A protein surface that mixes nonpolar side chains with charged ones poses a chemical problem: a binder has to cover the greasy parts without leaving polar groups cut off from water and short of partners. The target here, a DUF5063 domain-containing protein from Porphyromonas macacae, presents such a surface, built mostly from helices.

Target sequence: MKRKENSSAGFMGKEIIEFATVGVNFAAMMEQASDFTPSEFVSRLTRILGLLYVKTALLPAYEYDPENYVEDYVDEDTYNLLMGKVSSLLGNYNTFLTATHNDMQYSDAPIAANIAEYLADVYQNVVNLLGIIREENEMALLSAIGRCRHYFAEYWGEHLLAALTALHRIEYSSEAMEHLDNEQNDIIPESLI

The starting design is a 63-residue minibinder with three helices: MTRRQRAFRRLVKVLAAYELGAESDSDDLSDDELEEKAILYTDQLFGGDGEERFNRFKKMFLE

Backbone model:
Amino acid sequence: MKRKENSSAGFMGKEIIEFATVGVNFAAMMEQASDFTPSEFVSRLTRILGLLYVKTALLPAYEYDPENYVEDYVDEDTYNLLMGKVSSLLGNYNTFLTATHNDMQYSDAPIAANIAEYLADVYQNVVNLLGIIREENEMALLSAIGRCRHYFAEYWGEHLLAALTALHRIEYSSEAMEHLDNEQNDIIPESLI
Amino acid sequence: MTRRQRAFRRLVKVLAAYELGAESDSDDLSDDELEEKAILYTDQLFGGDGEERFNRFKKMFLE
Repeated sequence: MKRKENSSAGFMGKEIIEFATVGVNFAAMMEQASDFTPSEFVSRLTRILGLLYVKTALLPAYEYDPENYVEDYVDEDTYNLLMGKVSSLLGNYNTFLTATHNDMQYSDAPIAANIAEYLADVYQNVVNLLGIIREENEMALLSAIGRCRHYFAEYWGEHLLAALTALHRIEYSSEAMEHLDNEQNDIIPESLI
Repeated sequence: MTRRQRAFRRLVKVLAAYELGAESDSDDLSDDELEEKAILYTDQLFGGDGEERFNRFKKMFLE
């Protein structure tokens, strides 16, 4: 295999590498969730999620082709484990109300959603791309970016923003942040209901 | 050197090149010097904590 000796950009340009750097830091926070106090987790995660949204949106706009198989790196057990870790950390603050979205028509009923579930969705999509980035297979990478961006537009981008919004409301509530750290995370301030 | 280690070194060179502003100067740097530049770039990317963030990236990428 012949390589361009003076090209550090190869097939992985700035946008892909920045995504990988941010994505790994997000993934590490999810995997190490029990190493944080709840308030520390919320505060650090809100900053990373904002950056992750931008870096995902800046990935090259390759077309998704479902006929091209792309390997998955996050299995069901890992997804459920991480969702459980985050749910336990957030306690009763894990649940929030969200409006129906996209082509959902003027439905009056908000839907209860879980921060941990939405973050696990983000984790799954991010890590499935990171696994391909680590393999340096150009064909697989183009397909993986296409798939990642397709589902970002379809669902997990909105899940990221919804989770970020919920975490933002927790972070800027002194009562919520105090309750999280004092093992009273089953008490939710009325402003968050 | 494993495939992951080679991939990581290439990524570090790209990060270092962004910090240096030119690719031409990265070819003469040692691995430690490249990592130092990659840490500086990572610090700018996150708005702080560059060493912590880079080391987390390194650990998770290689393990």

All structures and binding outcomes below are computed predictions, with no measured affinities behind them.

## Candidate 1

Problem: The starting design receives Ala7Arg in helix 1, Tyr41Asn in helix 2, Phe57Tyr in helix 3 and Glu63Leu at the C-terminus. How does it fare?

Solution: The result is a large predicted loss. Originally, binder Ala7 lies against target Glu136, Tyr41 hydrogen-bonds to target Glu18, and Phe57 covers target Ala20, Thr21 and Val24. The candidate cannot be placed reliably on the target, so its contacts are unknown and no single replacement can be blamed. The starting design stays.

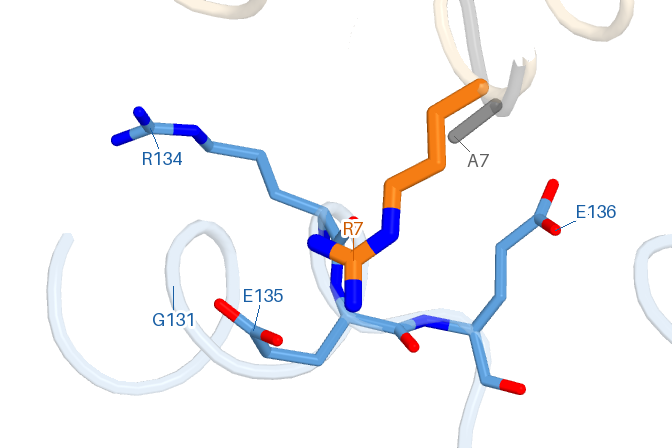
Ala7Arg is laid onto the earlier design's pose near target Arg134, Glu135 and Glu136, with the old side chain gray, the new one orange and target residues blue. Here and below, any dashes link polar atoms that lie close in one sampled model; some don't hold up in repeat predictions, and the text doesn't count them.

## Candidate 2

Problem: What follows from Phe46Gln in helix 2 together with Glu52Ser in helix 3?

Solution: This is expected to be a much weaker binder and is dropped. Binder Phe46 normally nestles among target Thr21, Val22, Asn25 and Leu51, while Glu52 forms a salt bridge with target Arg44. No dependable model of the new complex emerges; losing the nonpolar ring, the charge pair or both could be responsible.

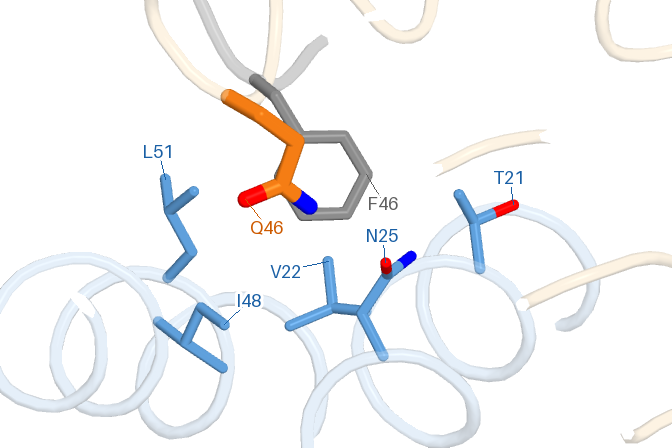
Phe46Gln is shown with target Thr21, Val22, Asn25, Ile48 and Leu51.

## Candidate 3

Problem: Arg4Gln and Tyr18Glu in helix 1 are combined with Tyr41Asn and Phe57Trp. What is the effect?

Solution: The set is predicted to be very harmful and is rejected. It removes the binder tyrosines that hydrogen-bond to target Glu18 and the backbone of target Lys14, and puts a bulkier ring at position 57. Candidate 1 also contains Tyr41Asn, but neither isolates it or yields a trustworthy pose.

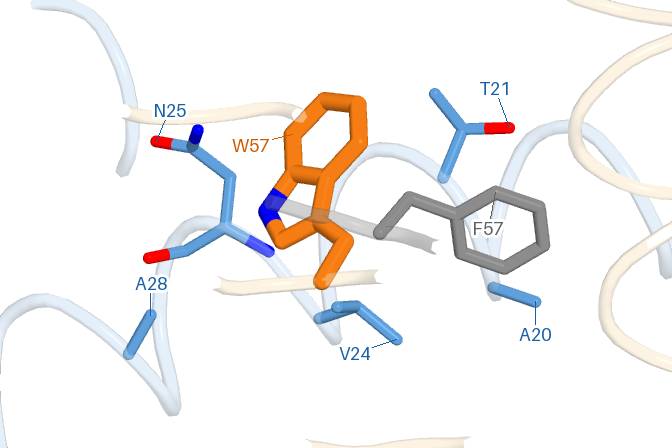
Phe57Trp appears beside target Ala20, Thr21 and Val24.

## Candidate 4

Problem: Two neighbors in helix 3 trade side chains through Met60Phe and Phe61Met. Does the order matter?

Solution: It does: the exchange brings a large predicted gain and becomes the best design so far. Binder Met60 touches target Val24 and Ala27, whereas Phe60 spans target Val24, Leu130 and Arg134 and hydrogen-bonds through its backbone to that arginine. Position 61 rests on target Arg134 either way. The ring plausibly bridges two target helices better, although the replacements are not tested apart.

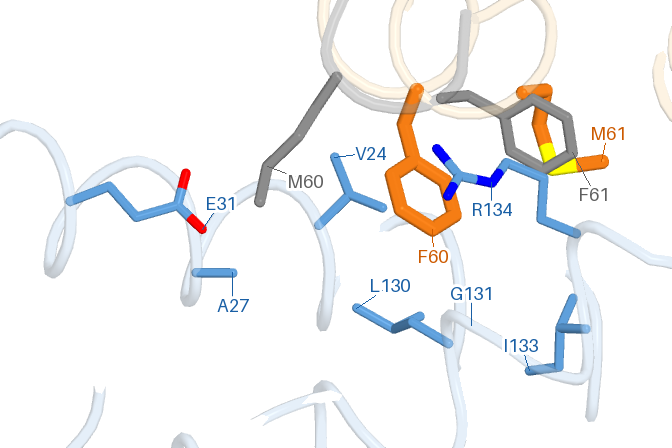
Met60Phe and Phe61Met are shown with target Val24, Ala27, Leu130 and Arg134.

## Candidate 5

Problem: How does this new design respond to Arg56Gly and Phe60Ile, both in helix 3?

Solution: The pair is predicted to destabilize the complex greatly and is discarded. It removes the binder arginine lying on target Asn25 and Ala28 and the ring reaching target Leu130. Glycine may also loosen the helix, but the modelled pose is too uncertain to tell.

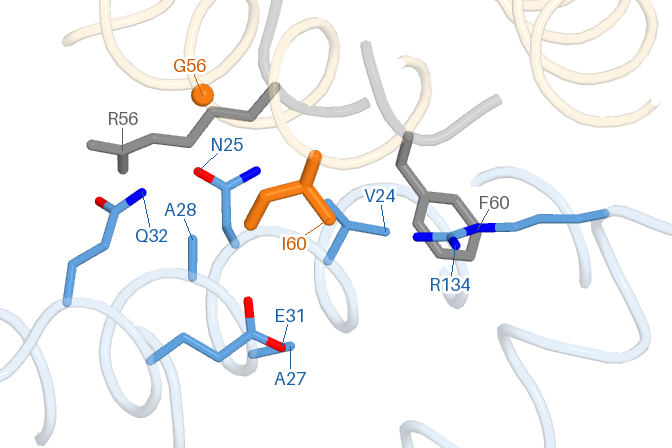
Phe60Ile and Arg56Gly are drawn near target Val24, Asn25, Ala28 and Arg134.

## Candidate 6

Problem: What happens with Leu11Met in helix 1 and Phe57Tyr in helix 3?

Solution: They are predicted to be harmless, with no advantage, and are not kept. Like the residues they replace, binder Met11 contacts target Met12 and Ile17, and Tyr57 contacts target Ala20 and Thr21. This suggests that Phe57Tyr alone does not account for candidate 1.

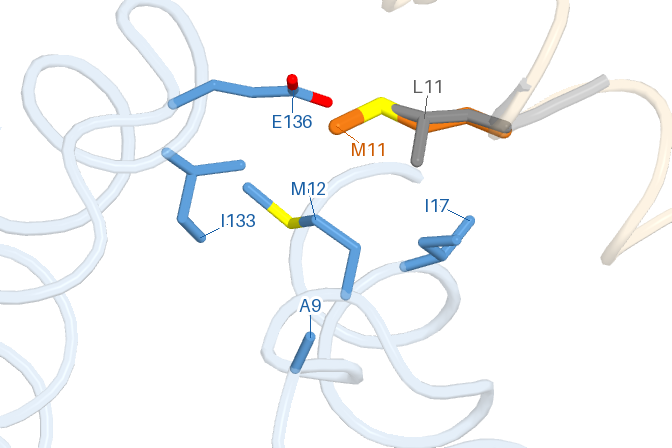
Leu11Met is shown among target Ala9, Met12, Ile17 and Ile133.

## Candidate 7

Problem: Ala7His enlarges a small side chain in helix 1. What does it do on its own?

Solution: It is predicted to be helpful and is carried forward. Alanine touches only target Glu136. Histidine retains that contact, leans on target Arg134 and hydrogen-bonds to the backbone of target Ile133 and Arg134. Its polar ring appears to suit the end of this target helix, even though binder Phe60 loses its backbone hydrogen bond.

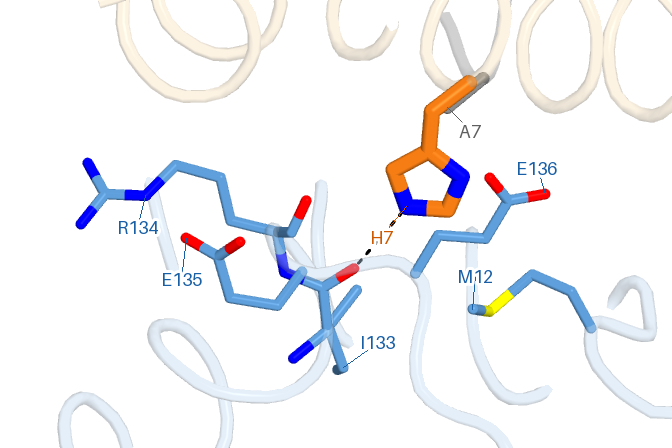
Ala7His appears with target Ile133, Arg134, Glu135 and Glu136.

## Candidate 8

Problem: Glu23Thr in a loop joins Arg53Tyr, Arg56Tyr and Phe57Ser in helix 3. How does the combination compare?

Solution: It is a far poorer predicted binder and is set aside. The new tyrosines preserve most of the arginines' contacts around target Asn25, and binder position 23 has no lasting contact. Binder Ser57, however, scarcely reaches the target, giving up the ring's packing on target Ala20 and Thr21. That is the likeliest cause, though it is not isolated.

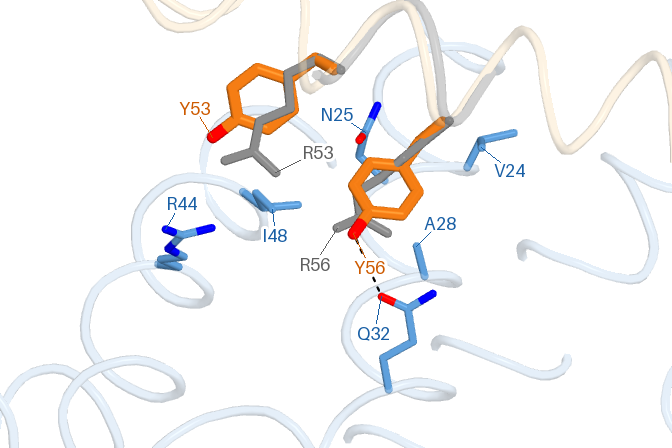
Arg56Tyr and Arg53Tyr are shown near target Asn25, Ala28, Gln32 and Arg44.

## Candidate 9

Problem: Lys37Leu exchanges a charge in helix 2 for a nonpolar group. What is the outcome?

Solution: The replacement is predicted to stabilize the complex and is retained. Neither side chain consistently touches the target, so direct contacts do not explain this. Elsewhere, binder Leu45 gains contact with target Leu51 and binder Phe60 regains its backbone hydrogen bond, while binder Arg3 loses a salt bridge to target Glu135. An indirect effect on helix packing is possible.

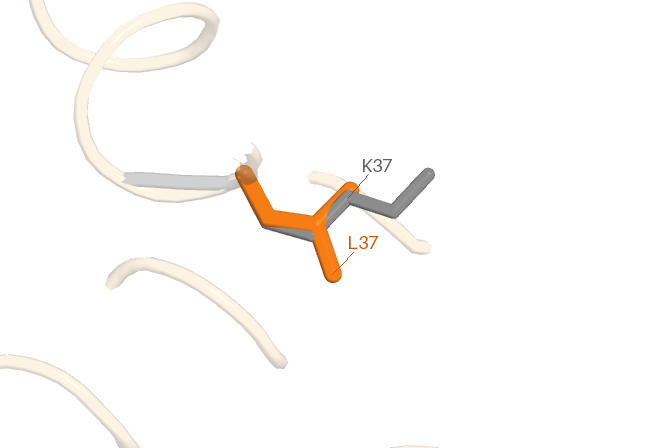
Lys37Leu is shown with no target residue close enough to draw.

## Candidate 10

Problem: Phe46Tyr adds a hydroxyl to a ring in helix 2. What difference does it make?

Solution: A large predicted loss follows, so phenylalanine stays. Binder Tyr46 still contacts target Val22, Asn25 and Leu51, and even adds hydrogen bonds to target Asn25 and the Thr21 backbone. Binder Leu45, though, loses contact with target Val22. The new bonds may not repay the cost of accommodating the hydroxyl and stripping away its water.

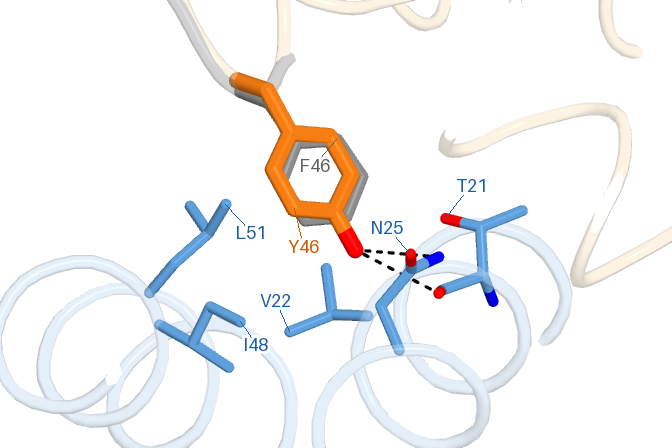
Phe46Tyr is drawn among target Thr21, Val22, Asn25 and Leu51.

## Candidate 11

Problem: What comes of removing a positive charge from helix 3 with Arg53Met?

Solution: Predicted binding is about the same, and arginine remains. Methionine avoids the like charge of nearby target Arg44 and preserves both packing and a backbone hydrogen bond with target Asn25, but loses the side-chain hydrogen bond to it. These effects may cancel.

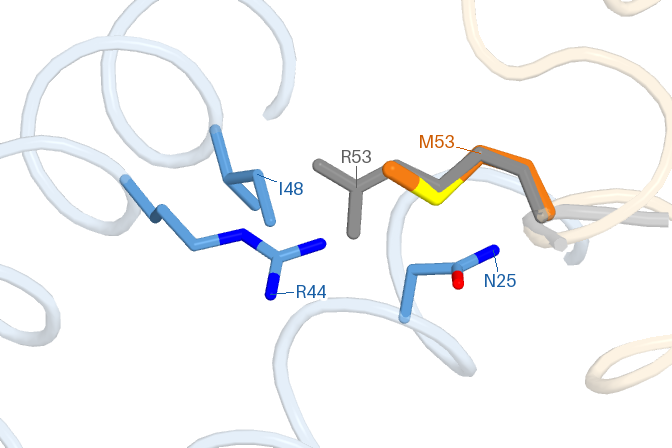
Arg53Met appears beside target Asn25, Arg44 and Ile48.

## Candidate 12

Problem: Lys59Ala shortens a side chain in helix 3. How does the design respond?

Solution: The replacement is predicted to be neutral and is not adopted. Neither residue holds a steady contact with the target, so the lysine probably contributes little to the interface.

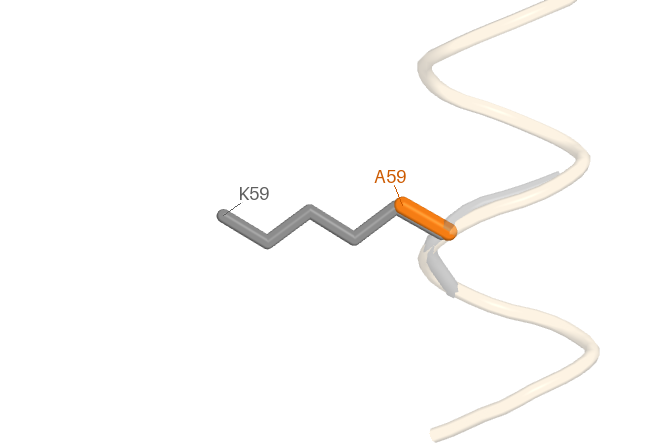
Lys59Ala is shown without target residues, none being near enough.

## Candidate 13

Problem: Near the start of helix 1, what is the effect of Arg3His?

Solution: There is no clear predicted gain or loss, so arginine stays. Binder Arg3 forms a salt bridge with target Glu136 and hydrogen-bonds to the backbone of target Glu135 and Glu136, whereas histidine only grazes the latter. Such bonds may be worth little where water competes for them.

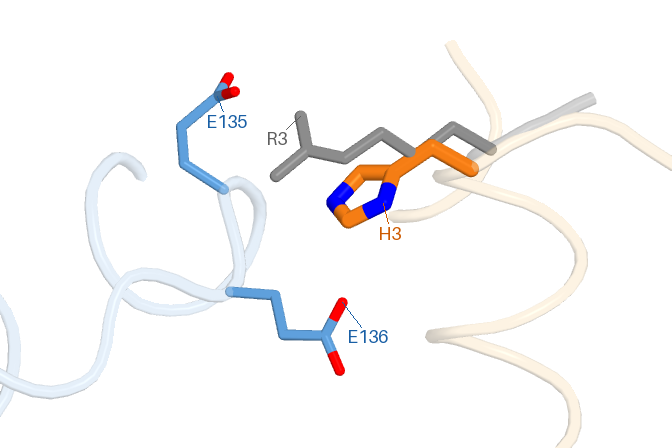
Arg3His is drawn with target Glu135 and Glu136.

## Candidate 14

Problem: Leu45Ile moves a side-chain branch closer to the backbone of helix 2. What results?

Solution: This is expected to be an equally good binder, and leucine is retained. Binder Leu45 touches target Glu18, Val22 and Leu51, while isoleucine keeps only the first. The additional reach seems dispensable here.

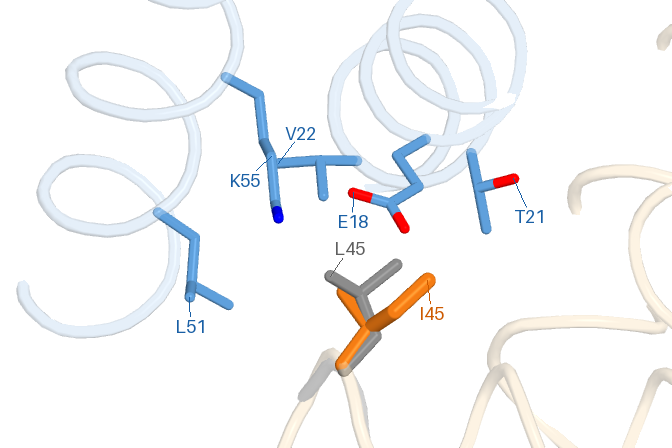
Leu45Ile is shown near target Glu18, Val22 and Leu51.

## Candidate 15

Problem: Leu15Ile in helix 1, Asp25Val in a loop, Arg56Thr in helix 3 and terminal Glu63Ser arrive together. How do they fare?

Solution: They make a better predicted binder, and all are carried forward. Binder Thr56 sits on target Val24 and Asn25, where arginine lay on Asn25 and Ala28. Binder Ser63 hydrogen-bonds to target Arg134, which glutamate only brushed. Binder Ile15 maintains contact with target Ile17, and binder Val25 has no stable contact. Binder Phe57 also regains target Val24, suggesting a closer fit, but no one replacement can take the credit.

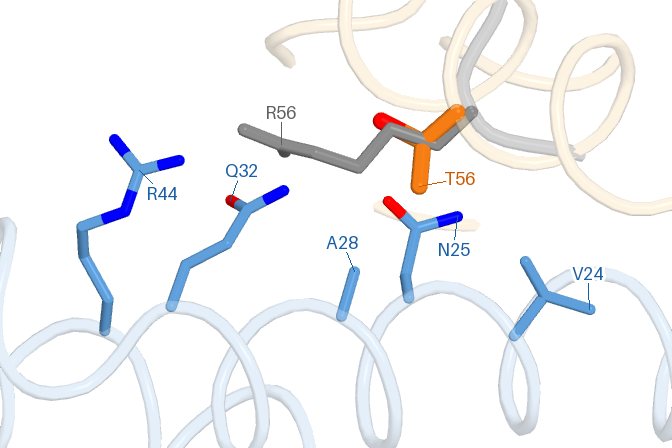
Arg56Thr appears with target Val24, Asn25 and Ala28.

## Candidate 16

Problem: His7Ala and Leu37Lys restore two starting residues, alongside Val14Ala in helix 1 and Thr56Ile in helix 3. What is the net effect?

Solution: The set is predicted to be harmless but no improvement, and is not kept. Binder Ala7 lacks histidine's hydrogen bond to target Ile133, Ala14 largely withdraws from target Ile17, and Ile56 preserves contact with target Val24 and Asn25. Binder Tyr18 now reaches target Ile17 and may compensate, but the contacts do not settle why undoing two earlier predicted gains costs so little.

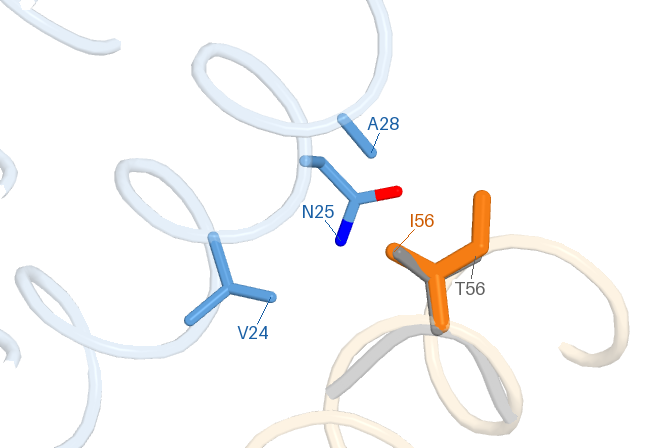
Thr56Ile is drawn beside target Val24, Asn25 and Ala28.

## Candidate 17

Problem: What happens when Arg3Tyr, Tyr18Asp, Leu45Asn and Phe60Trp alter all three helices?

Solution: The combination is predicted to be harmful and is dropped. Binder Tyr3 replaces a salt bridge to target Glu136 with hydrogen bonding, and Asp18 trades packing and a hydrogen bond at target Lys14 for a salt bridge. Binder Trp60 keeps phenylalanine's packing partners, but Asn45 loses target Thr21 and Val22. Reduced nonpolar contact may be the cause, though the effects cannot be separated.

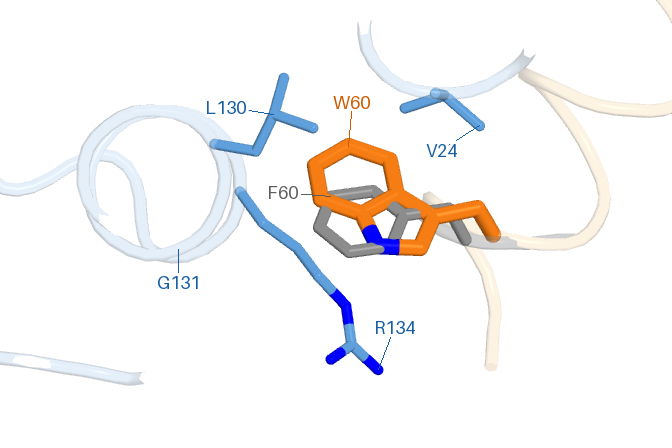
Phe60Trp is shown with target Val24, Leu130 and Arg134.

## Candidate 18

Problem: How does Ser63Met at the C-terminus affect the design?

Solution: Predicted binding is essentially unchanged, and serine stays. Methionine gives up the hydrogen bond to target Arg134 and hardly contacts it, suggesting that this bond is not the main source of the predicted gain in candidate 15.

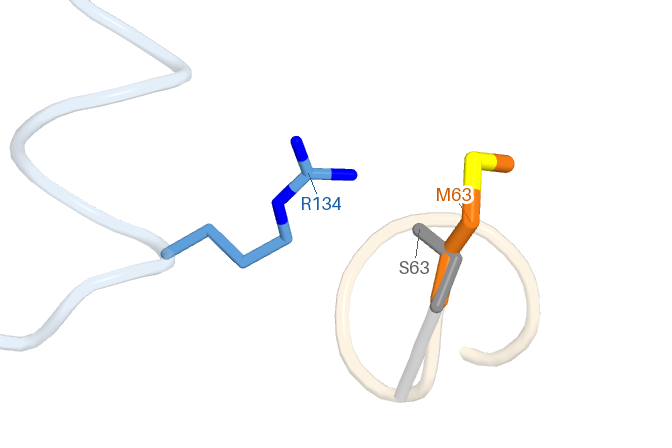
Ser63Met appears next to target Arg134.

## What the predictions favor

The best design overall is candidate 15, a far better predicted binder than the start: MTRRQRHFRRLVKVIAAYELGAESVSDDLSDDELEELAILYTDQLFGGDGEERFNTFKKFMLS

It carries Ala7His, Leu15Ile, Asp25Val, Lys37Leu, Arg56Thr, Met60Phe, Phe61Met and Glu63Ser.

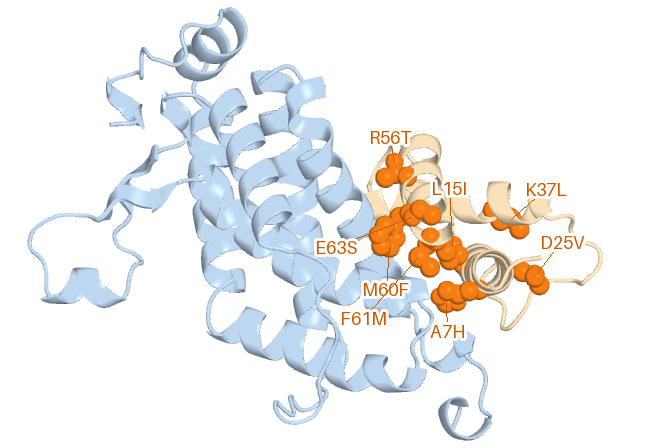
The whole final complex shows the target in pale blue and the binder in pale orange, with side chains that differ from the start as orange spheres.

The predictions favor aromatic rings along the target helix that carries Thr21, Val24 and Asn25. Binder position 46 does best as phenylalanine, position 57 accepts phenylalanine or tyrosine, and Phe60, paired with Met61, links target Val24 to Leu130 and Arg134. Aliphatic side chains at binder positions 11, 15 and 45 extend the nonpolar cover, and threonine or isoleucine fits at 56. Binder Tyr18 and Tyr41 meet target Lys14 and Glu18 and seem worth keeping, although they are replaced only in groups.

Histidine at binder position 7, which reaches the target backbone, and leucine at 37, which has no steady target contact, each bring a predicted gain without being indispensable. Positions 3, 53, 59 and 63 tolerate the single replacements tried. The predictions argue most directly against a hydroxyl on the ring at 46, even when it adds hydrogen bonds, and they also disfavor combinations that replace the rings at 46, 57 or 60 with smaller side chains.